The surface we are looking at belongs to transcription factor E from a TACK group archaeon. It is mostly helical, with hydrophobic side chains lying among lysines and arginines, and a 92-residue minibinder covers it mainly with its first and fourth helices. Every structure and outcome here comes from computational prediction, with no experiment behind it.

The target sequence: MSTDEDLYLKIAGSVGGDDAIGVVSKLIQLKSATDEEIASHSGLRLPSVRRVLYRLLELNLVRYEERRDEATQKVSFLWSPTVDQVEGYINNLRKIILNKLLSKLEFVKAHEMYRCSMNSAHGSRQSPVSLSWLTFEEAVELFFKCPVCGAPLEPVNTQDFAKRLEEKIKRIREEMASSSK

The starting binder: RRFSLIDFLIFGGGEDSEAFFDYLEEELDEYEAESDDSDEVRQVLSDLRAIFRELAEIDPDDPPDEREAIREEMEELQDELIFILIEFGFID

Predicted complex (target, then binder):
């Protein structure tokens, strides 16, 4: 199984679970197939196969061609994988990650961050949106006291975190550049 | 091998969030003897998993604007999980 096929299966699983992995695995093996052929070879029920196929179609991860049976004039859809589109899908995910990293880096550079001086875990008190860190403005509202234990809030040195973000940003940009075209 | 940012988006945005958290806990077990911060990360994962379960209990027949607010909250939680894992050096 090639690296592109392995990534394609991972993406299928994230979109539609084991059913989607089953559909895509058989579609790769068959090269092209009707939904009935996929159901027969995968052992999945036809409605499940159809649901997966149309979801994958929305993401451009499969394509189809209409086929007319000359004897019966019956029209059916012949599905095939778009393995050549996997790189584009992955690069879209890279763009999403890149934007999140850039936004967080800008936030951390623009704010002074604070944490509980007694216990680094206290900032996780039902507030999952930060690294247990509070902005200066949030710390002011708390009178610089930990909302869990009352200990003083202390400044956080965010330099190492920012360096890690910059390293990840650089890596993602390099990956996007190497896979472009 | 550490969990990559791409793996996080592939698995963390999928329909099976419980399998995603199971995977993270298996990876953390592998690193437990190597990290001084493993208990803190494990507590954060437990807290986030509980919140994801609460959000997953929302009726899919709820109005579209309520479902969109839930998706936005889940995306914010996923973002914070990424940054927590980066801070503790758990994610590649």
């Amino acid at each position: 199984m090639s690296t592109d096929e392995d990534l394609y299966l991972k993406i299928a699983g994230s979109v539609g679970g084991d059913d989607a992995i089953g559909v895509v695995s058989k579609l790769i093996q068959l090269k092209s197939a009707t939904d009935e052929e996929i159901a027969s070879h995968s052992g999945l029920r036809l409605p499940s196969v159809r649901r997966v196929l149309y979801r994958l179609l929305e993401l451009n991860l499969v394509r189809y061609e209409e086929r007319r049976d000359e004897a019966t004039q019956k029209v059916s859809f012949l599905w095939s994988p778009t393995v050549d589109q996997v790189e584009g899908y992955i690069n879209n995910l890279r763009k999403i990650i890149l934007n999140k990293l850039l936004s967080k880096l800008e936030f951390v550079k623009a704010h002074e961050m604070y944490r509980c001086s007694m216990n680094s875990a206290h900032g996780s008190r039902q507030s999952p949106v930060s690294l247990s860190w509070l902005t200066f403005e949030e710390a002011v509202e708390l009178f610089f006291k930990c909302p869990v234990c009352g200990a003083p809030l202390e400044p956080v040195n965010t330099q190492d975190f920012a360096k890690r973000l910059e390293e990840k940003i650089k890596r993602i940009r390099e990956e996007m550049a190497s896979s472009s075209k | 091998r550490r969990f990559s940012l791409i793996d996080f988006l592939i698995f963390g945005g999928g329909e099976d969030s419980e399998a995603f958290f199971d995977y993270l806990e298996e990876e953390l077990d592998e690193y437990e003897a190597e990290s001084d911060d493993s208990d803190e990360v494990r507590q954060v994962l437990s807290d986030l998993r509980a919140i994801f379960r609460e959000l997953a209990e929302i009726d899919p027949d709820d109005p579209p604007d309520e479902r969109e607010a839930i998706r936005e909250e889940m995306e914010e939680l996923q973002d914070e999980l990424i940054f927590i894992l980066i801070e503790f050096g758990f994610i590649d």

Each trial modifies the best design so far, which I call the parent. Substitutions are always in the binder.

## Trial 1: Position 9

If I had to sum up the predicted effect of Leu9Ile in a word, it'd be neutral. In the first helix, leucine rests against the target's Leu93, Ile96 and Ile97. Isoleucine lets go of Ile96 but holds the others, so this patch seems to tolerate a different hydrophobic shape. The parent stays.

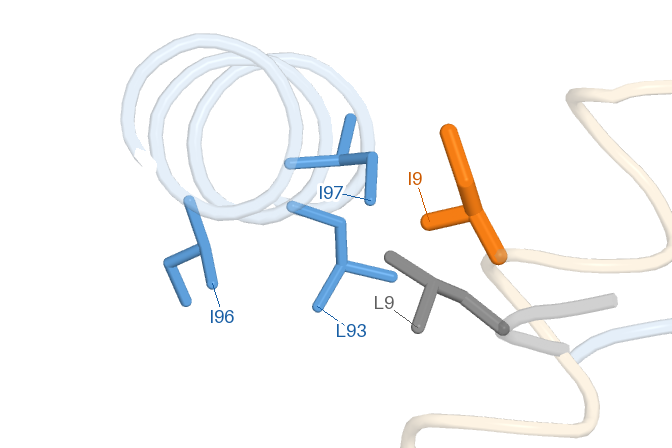
Leu9Ile beside the target's Leu93, Ile96 and Ile97, with the old side chain gray, the new one orange and target residues blue. Here and below, any dashes link polar atoms that lie close in one sampled model; the text goes by what most predictions agree on, which may be fewer bonds.

## Trial 2: Positions 15, 77 and 87

In terms of predicted binding, Glu15Lys with Leu77Arg and Glu87Asp is a step backward from the parent. In the parent, loop residue Glu15 forms a salt bridge with the target's Arg55, Glu87 in the fourth helix touches the target's Phe161, and Leu77 has no consistent partner. The variant cannot be placed reliably. Added positive charge plausibly suits this basic surface poorly, but I cannot single out a cause.

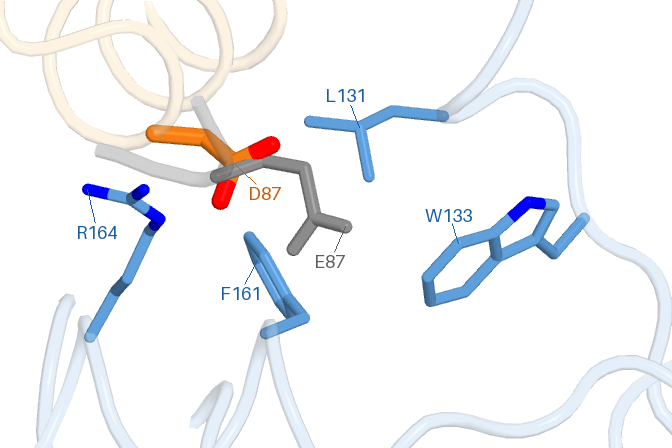
Glu87Asp with the target's Leu131, Trp133, Phe161 and Arg164.

## Trial 3: Position 83

The outcome of Phe83Tyr is a predicted loss of binding. From the fourth helix, phenylalanine nestles among the target's Lys100, Lys104, Phe161 and Leu165. Tyrosine adds only a hydroxyl, yet no trustworthy complex emerges. I infer that the site lacks either room or a hydrogen-bonding partner for it.

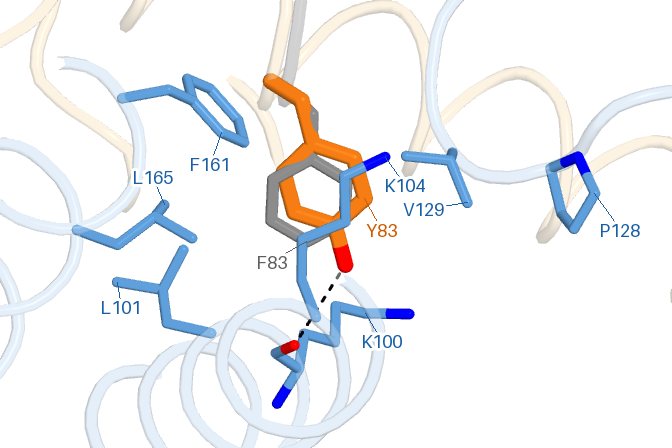
Phe83Tyr among the target's Lys100, Leu101, Lys104, Phe161 and Leu165.

## Trial 4: Position 87

Here Glu87Leu lowers predicted binding. Glutamate lies against the target's Phe161, while its backbone hydrogen-bonds to Arg164. Leucine might seem a natural neighbor for an aromatic ring, but the binder's placement becomes uncertain. Perhaps this position needs a long side chain with a charged tip.

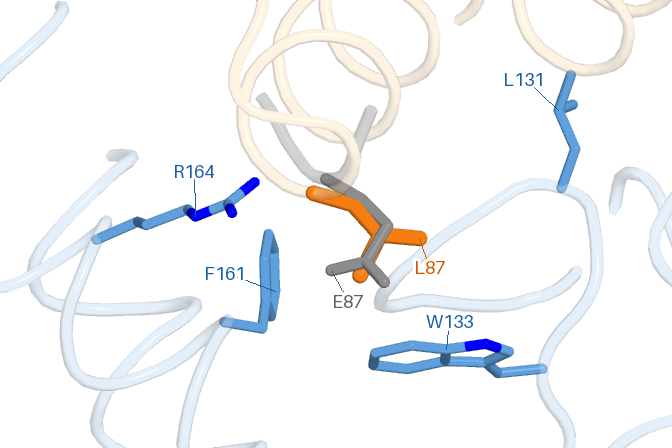
Glu87Leu near the target's Leu131, Trp133, Phe161 and Arg164.

## Trial 5: Positions 5, 16 and 40

For Leu5Met, Asp16Asn and Glu40Thr together, my one-word summary of the prediction is better. Met5, in the first helix, keeps leucine's contacts with the target's Ile97 and Lys168 and also reaches Leu101. Loop position 16 has no regular partner before or after. In the third helix, Thr40 only grazes the target's Ser120, to which glutamate was hydrogen-bonded. Elsewhere, binder Glu87 gains a salt bridge with the target's Arg115.

Methionine's flexible reach is an appealing explanation, though the credit belongs to the set. This becomes the parent.

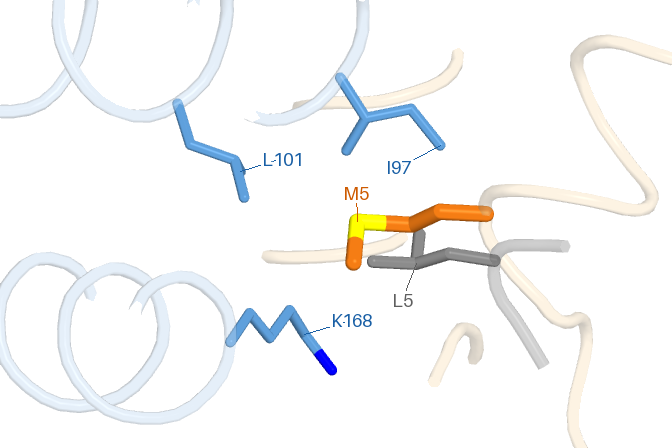
Leu5Met with the target's Ile97, Leu101 and Lys168.

## Trial 6: Positions 17 and 84

As for modelled binding, Ser17Asn with Ile84Met is an improvement over the parent. Position 17, in the second helix, stays off the interface, and position 84, in the fourth, touches the target's Leu131 with either side chain. Other packing rearranges: binder Ile10 and Ile82 gain the target's Ile90 and Ile97, respectively, while binder Ile6 loses Ile97 and Leu9 loses Ile96. These exchanges don't clearly explain the gain. Both substitutions carry forward.

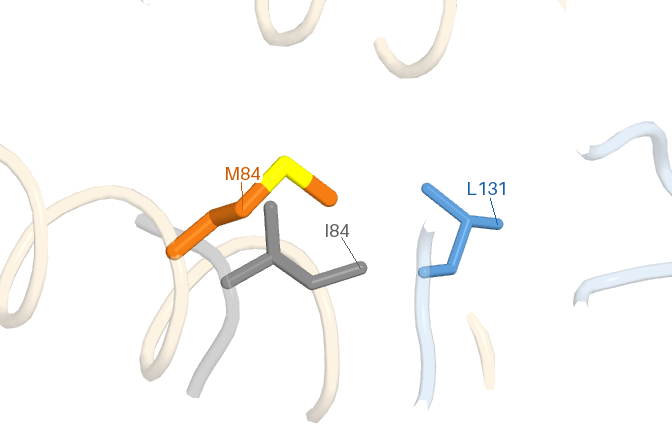
Ile84Met next to the target's Leu131.

## Trial 7: Position 73

The computed outcome of Glu73Ser is no real change in binding. Glutamate, in the fourth helix, forms a salt bridge with the target's Arg125, and serine loses touch altogether. That ion pair apparently contributes little, as is common when water competes for the charges. We keep Glu73.

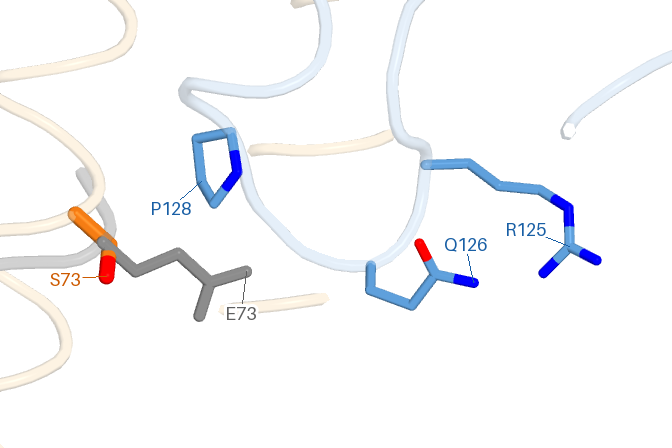
Glu73Ser near the target's Arg125, Gln126 and Pro128.

## Trial 8: Positions 50 and 80

Here Ala50Lys and Glu80Leu sharply lower predicted binding. Ala50, in the third helix, has no lasting target contact, whereas Glu80, in the fourth, hydrogen-bonds to the target's Ser132. The variant has no dependable placement. Leucine cannot make that side-chain bond, and both changes make the binder less negative, so either could contribute.

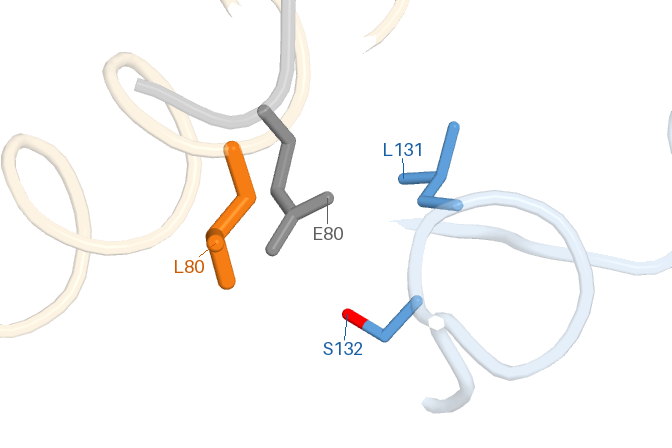
Glu80Leu, with the variant laid onto the parent's pose, beside the target's Leu131 and Ser132.

## Trial 9: Positions 1, 11 and 86

Summing up Arg1Tyr, Phe11Tyr and Ile86Pro, the prediction is much worse. In the parent, Arg1 sits near the like-charged target Lys10, Phe11 in the first helix touches the target's Ser14, and Ile86 lies against the target's Phe161, Arg164 and Leu165. No convincing complex remains. I suspect the proline, which lacks a backbone amide hydrogen and could distort the fourth helix, but it is not tested alone.

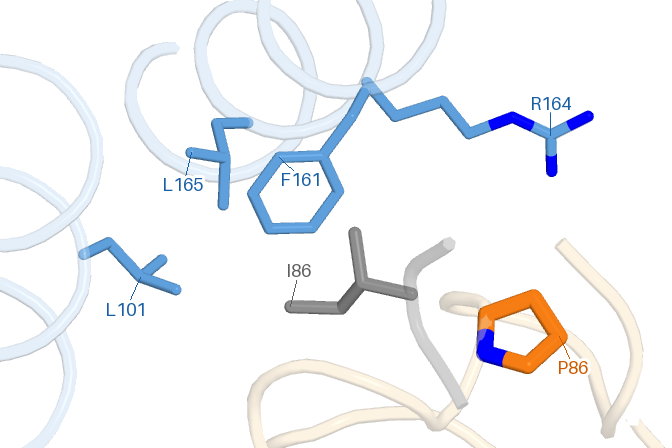
Ile86Pro, with the variant laid onto the parent's pose, near the target's Leu101, Phe161, Arg164 and Leu165.

## Trial 10: Positions 10 and 92

For predicted binding, Ile10Val with Asp92His is a step down from the parent. In the first helix, Ile10 meets the target's Ile11 and Ile90, and its backbone hydrogen-bonds to Ser14. The smaller valine retains only Ile11. At the binder's tail, aspartate and histidine alike just brush the target's Lys168 and Arg171. Thinner packing may be responsible, as may removing an acid near those positive charges.

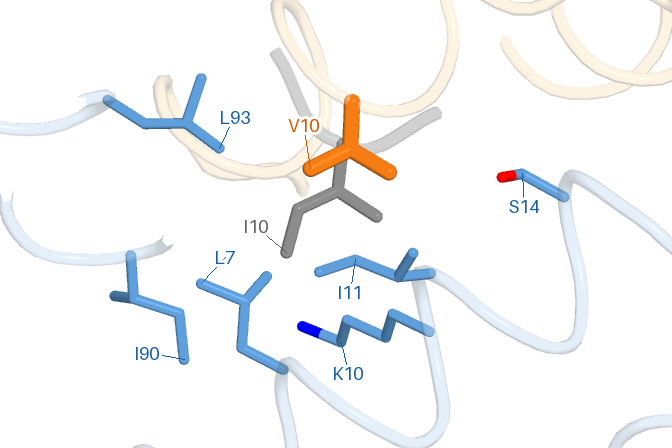
Ile10Val with the target's Leu7, Lys10, Ile11, Ser14, Ile90 and Leu93.

## Trial 11: Position 40

The outcome of Thr40Glu is a predicted gain in binding. Threonine skims the target's Ser120 and Ala121, while the longer glutamate settles against Ala121. The binder also shifts: its Met5 picks up the target's Lys100, and its Ile6 trades Ile90 for Leu7 and Ile97, though other hydrophobic contacts lapse. Reach, charge or the new seating could account for the gain.

This restores the starting residue, suggesting that trial 5 improved despite its threonine. We have a new parent.

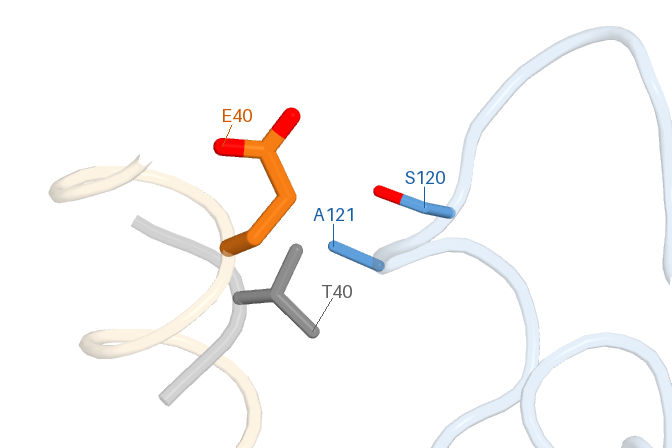
Thr40Glu beside the target's Ser120 and Ala121.

## Trial 12: Position 1

Here Arg1Ser keeps predicted binding steady. In this parent, neither side chain at the binder's amino terminus engages the target consistently, which probably explains the indifference. Arg1 stays.

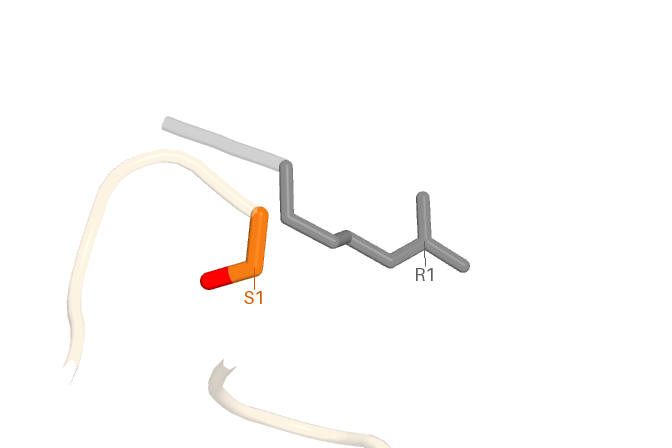
Arg1Ser, with no target residue close enough to draw.

## Trial 13: Position 91

In a word, the prediction for Ile91Met is worse. Isoleucine, in the binder's tail, has no stable target contact in this parent, and methionine makes only a glancing one with the target's Lys168. The contacts don't explain the loss.

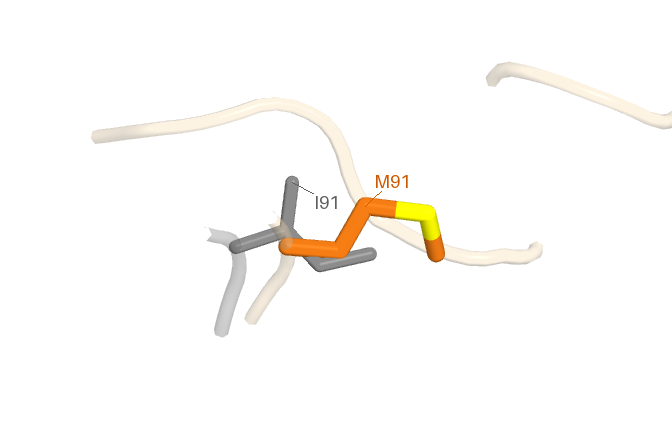
Ile91Met, with no target residue near enough to be shown.

## Trial 14: Positions 6, 9 and 12

In terms of expected binding, Ile6Glu with Leu9Ile and Gly12Tyr is neither a gain nor a loss, although the first helix's contacts change and the binder shifts. Position 6 swaps packing against the target's Leu7, Leu93 and Ile97 for a salt bridge with Arg94. Position 9 keeps the target's Leu93 and trades Ile96 and Ile97 for Arg94. Where glycine touched nothing, Tyr12 now covers the target's Ile96, Ile97 and Lys100, while binder Met5 moves off its hydrophobic partners.

The new ring may compensate for the packing given up. The parent is unchanged.

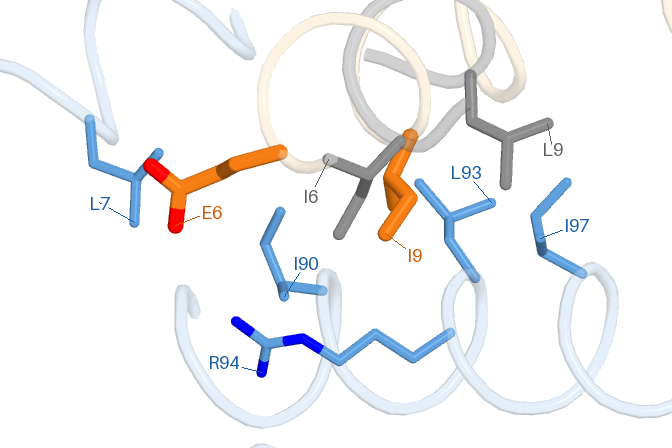
Leu9Ile and Ile6Glu, with the old binder laid onto the new pose, near the target's Leu7, Ile90, Leu93, Arg94 and Ile97.

## Trial 15: Positions 74 and 87

The outcome of Met74Leu with Glu87Ser, both in the fourth helix, is a computed loss of binding. Position 74 stays clear of the target. Ser87 preserves glutamate's contacts with the target's Trp133 and Phe161 and the backbone bond to Arg164, but farther away, binder Asp92 loses its salt bridge with the target's Lys168. The cause is unclear, although every variant replacing Glu87 has fared worse.

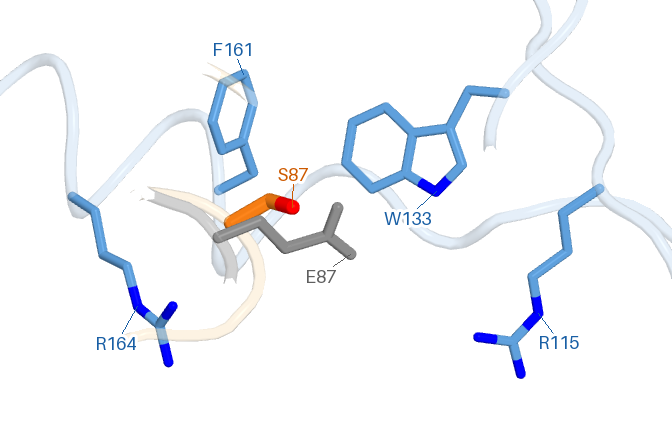
Glu87Ser with the target's Arg115, Trp133, Phe161 and Arg164.

## What this target wants

The best design comes from trial 11 and carries Leu5Met, Asp16Asn, Ser17Asn and Ile84Met. Its modelled interface is confident, and it is predicted to bind far better than the start.

Its sequence: RRFSMIDFLIFGGGENNEAFFDYLEEELDEYEAESDDSDEVRQVLSDLRAIFRELAEIDPDDPPDEREAIREEMEELQDELIFMLIEFGFID

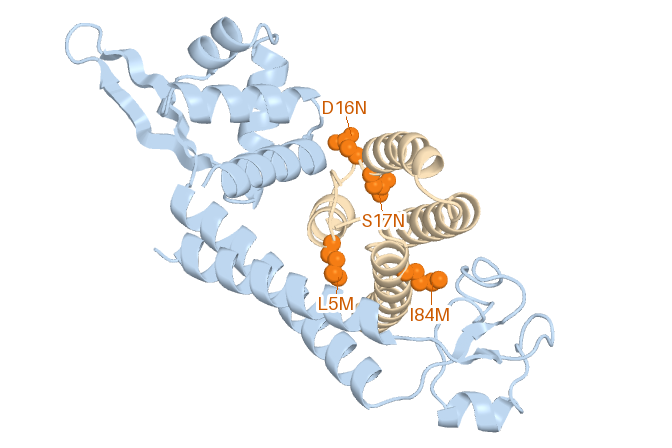
The whole final complex, with the target pale blue, the binder pale orange and side chains that differ from the start as orange spheres.

The predictions favor hydrophobic coverage of the target's Ile11, Leu93, Ile96, Ile97 and Leu101, supplied by binder Met5, Ile6, Leu9 and Ile10, with some freedom in how it is arranged. On the fourth helix, they favor phenylalanine at 83, glutamate at 87 and a hydrophobic residue at 84 against the target's Leu131. They also prefer glutamate to threonine at 40.

Around this core, binder Asp7, Glu15, Asp79, Glu80 and Asp92 pair with the target's lysines and arginines, though none is tested alone, and Glu73 shows that a salt bridge can be dispensable. The predictions argue against tyrosine at 83, leucine at 87 and methionine at 91. More tentatively, from combined substitutions, they discourage proline at 86, a smaller side chain at 10 and removing the acids that face this positively charged surface.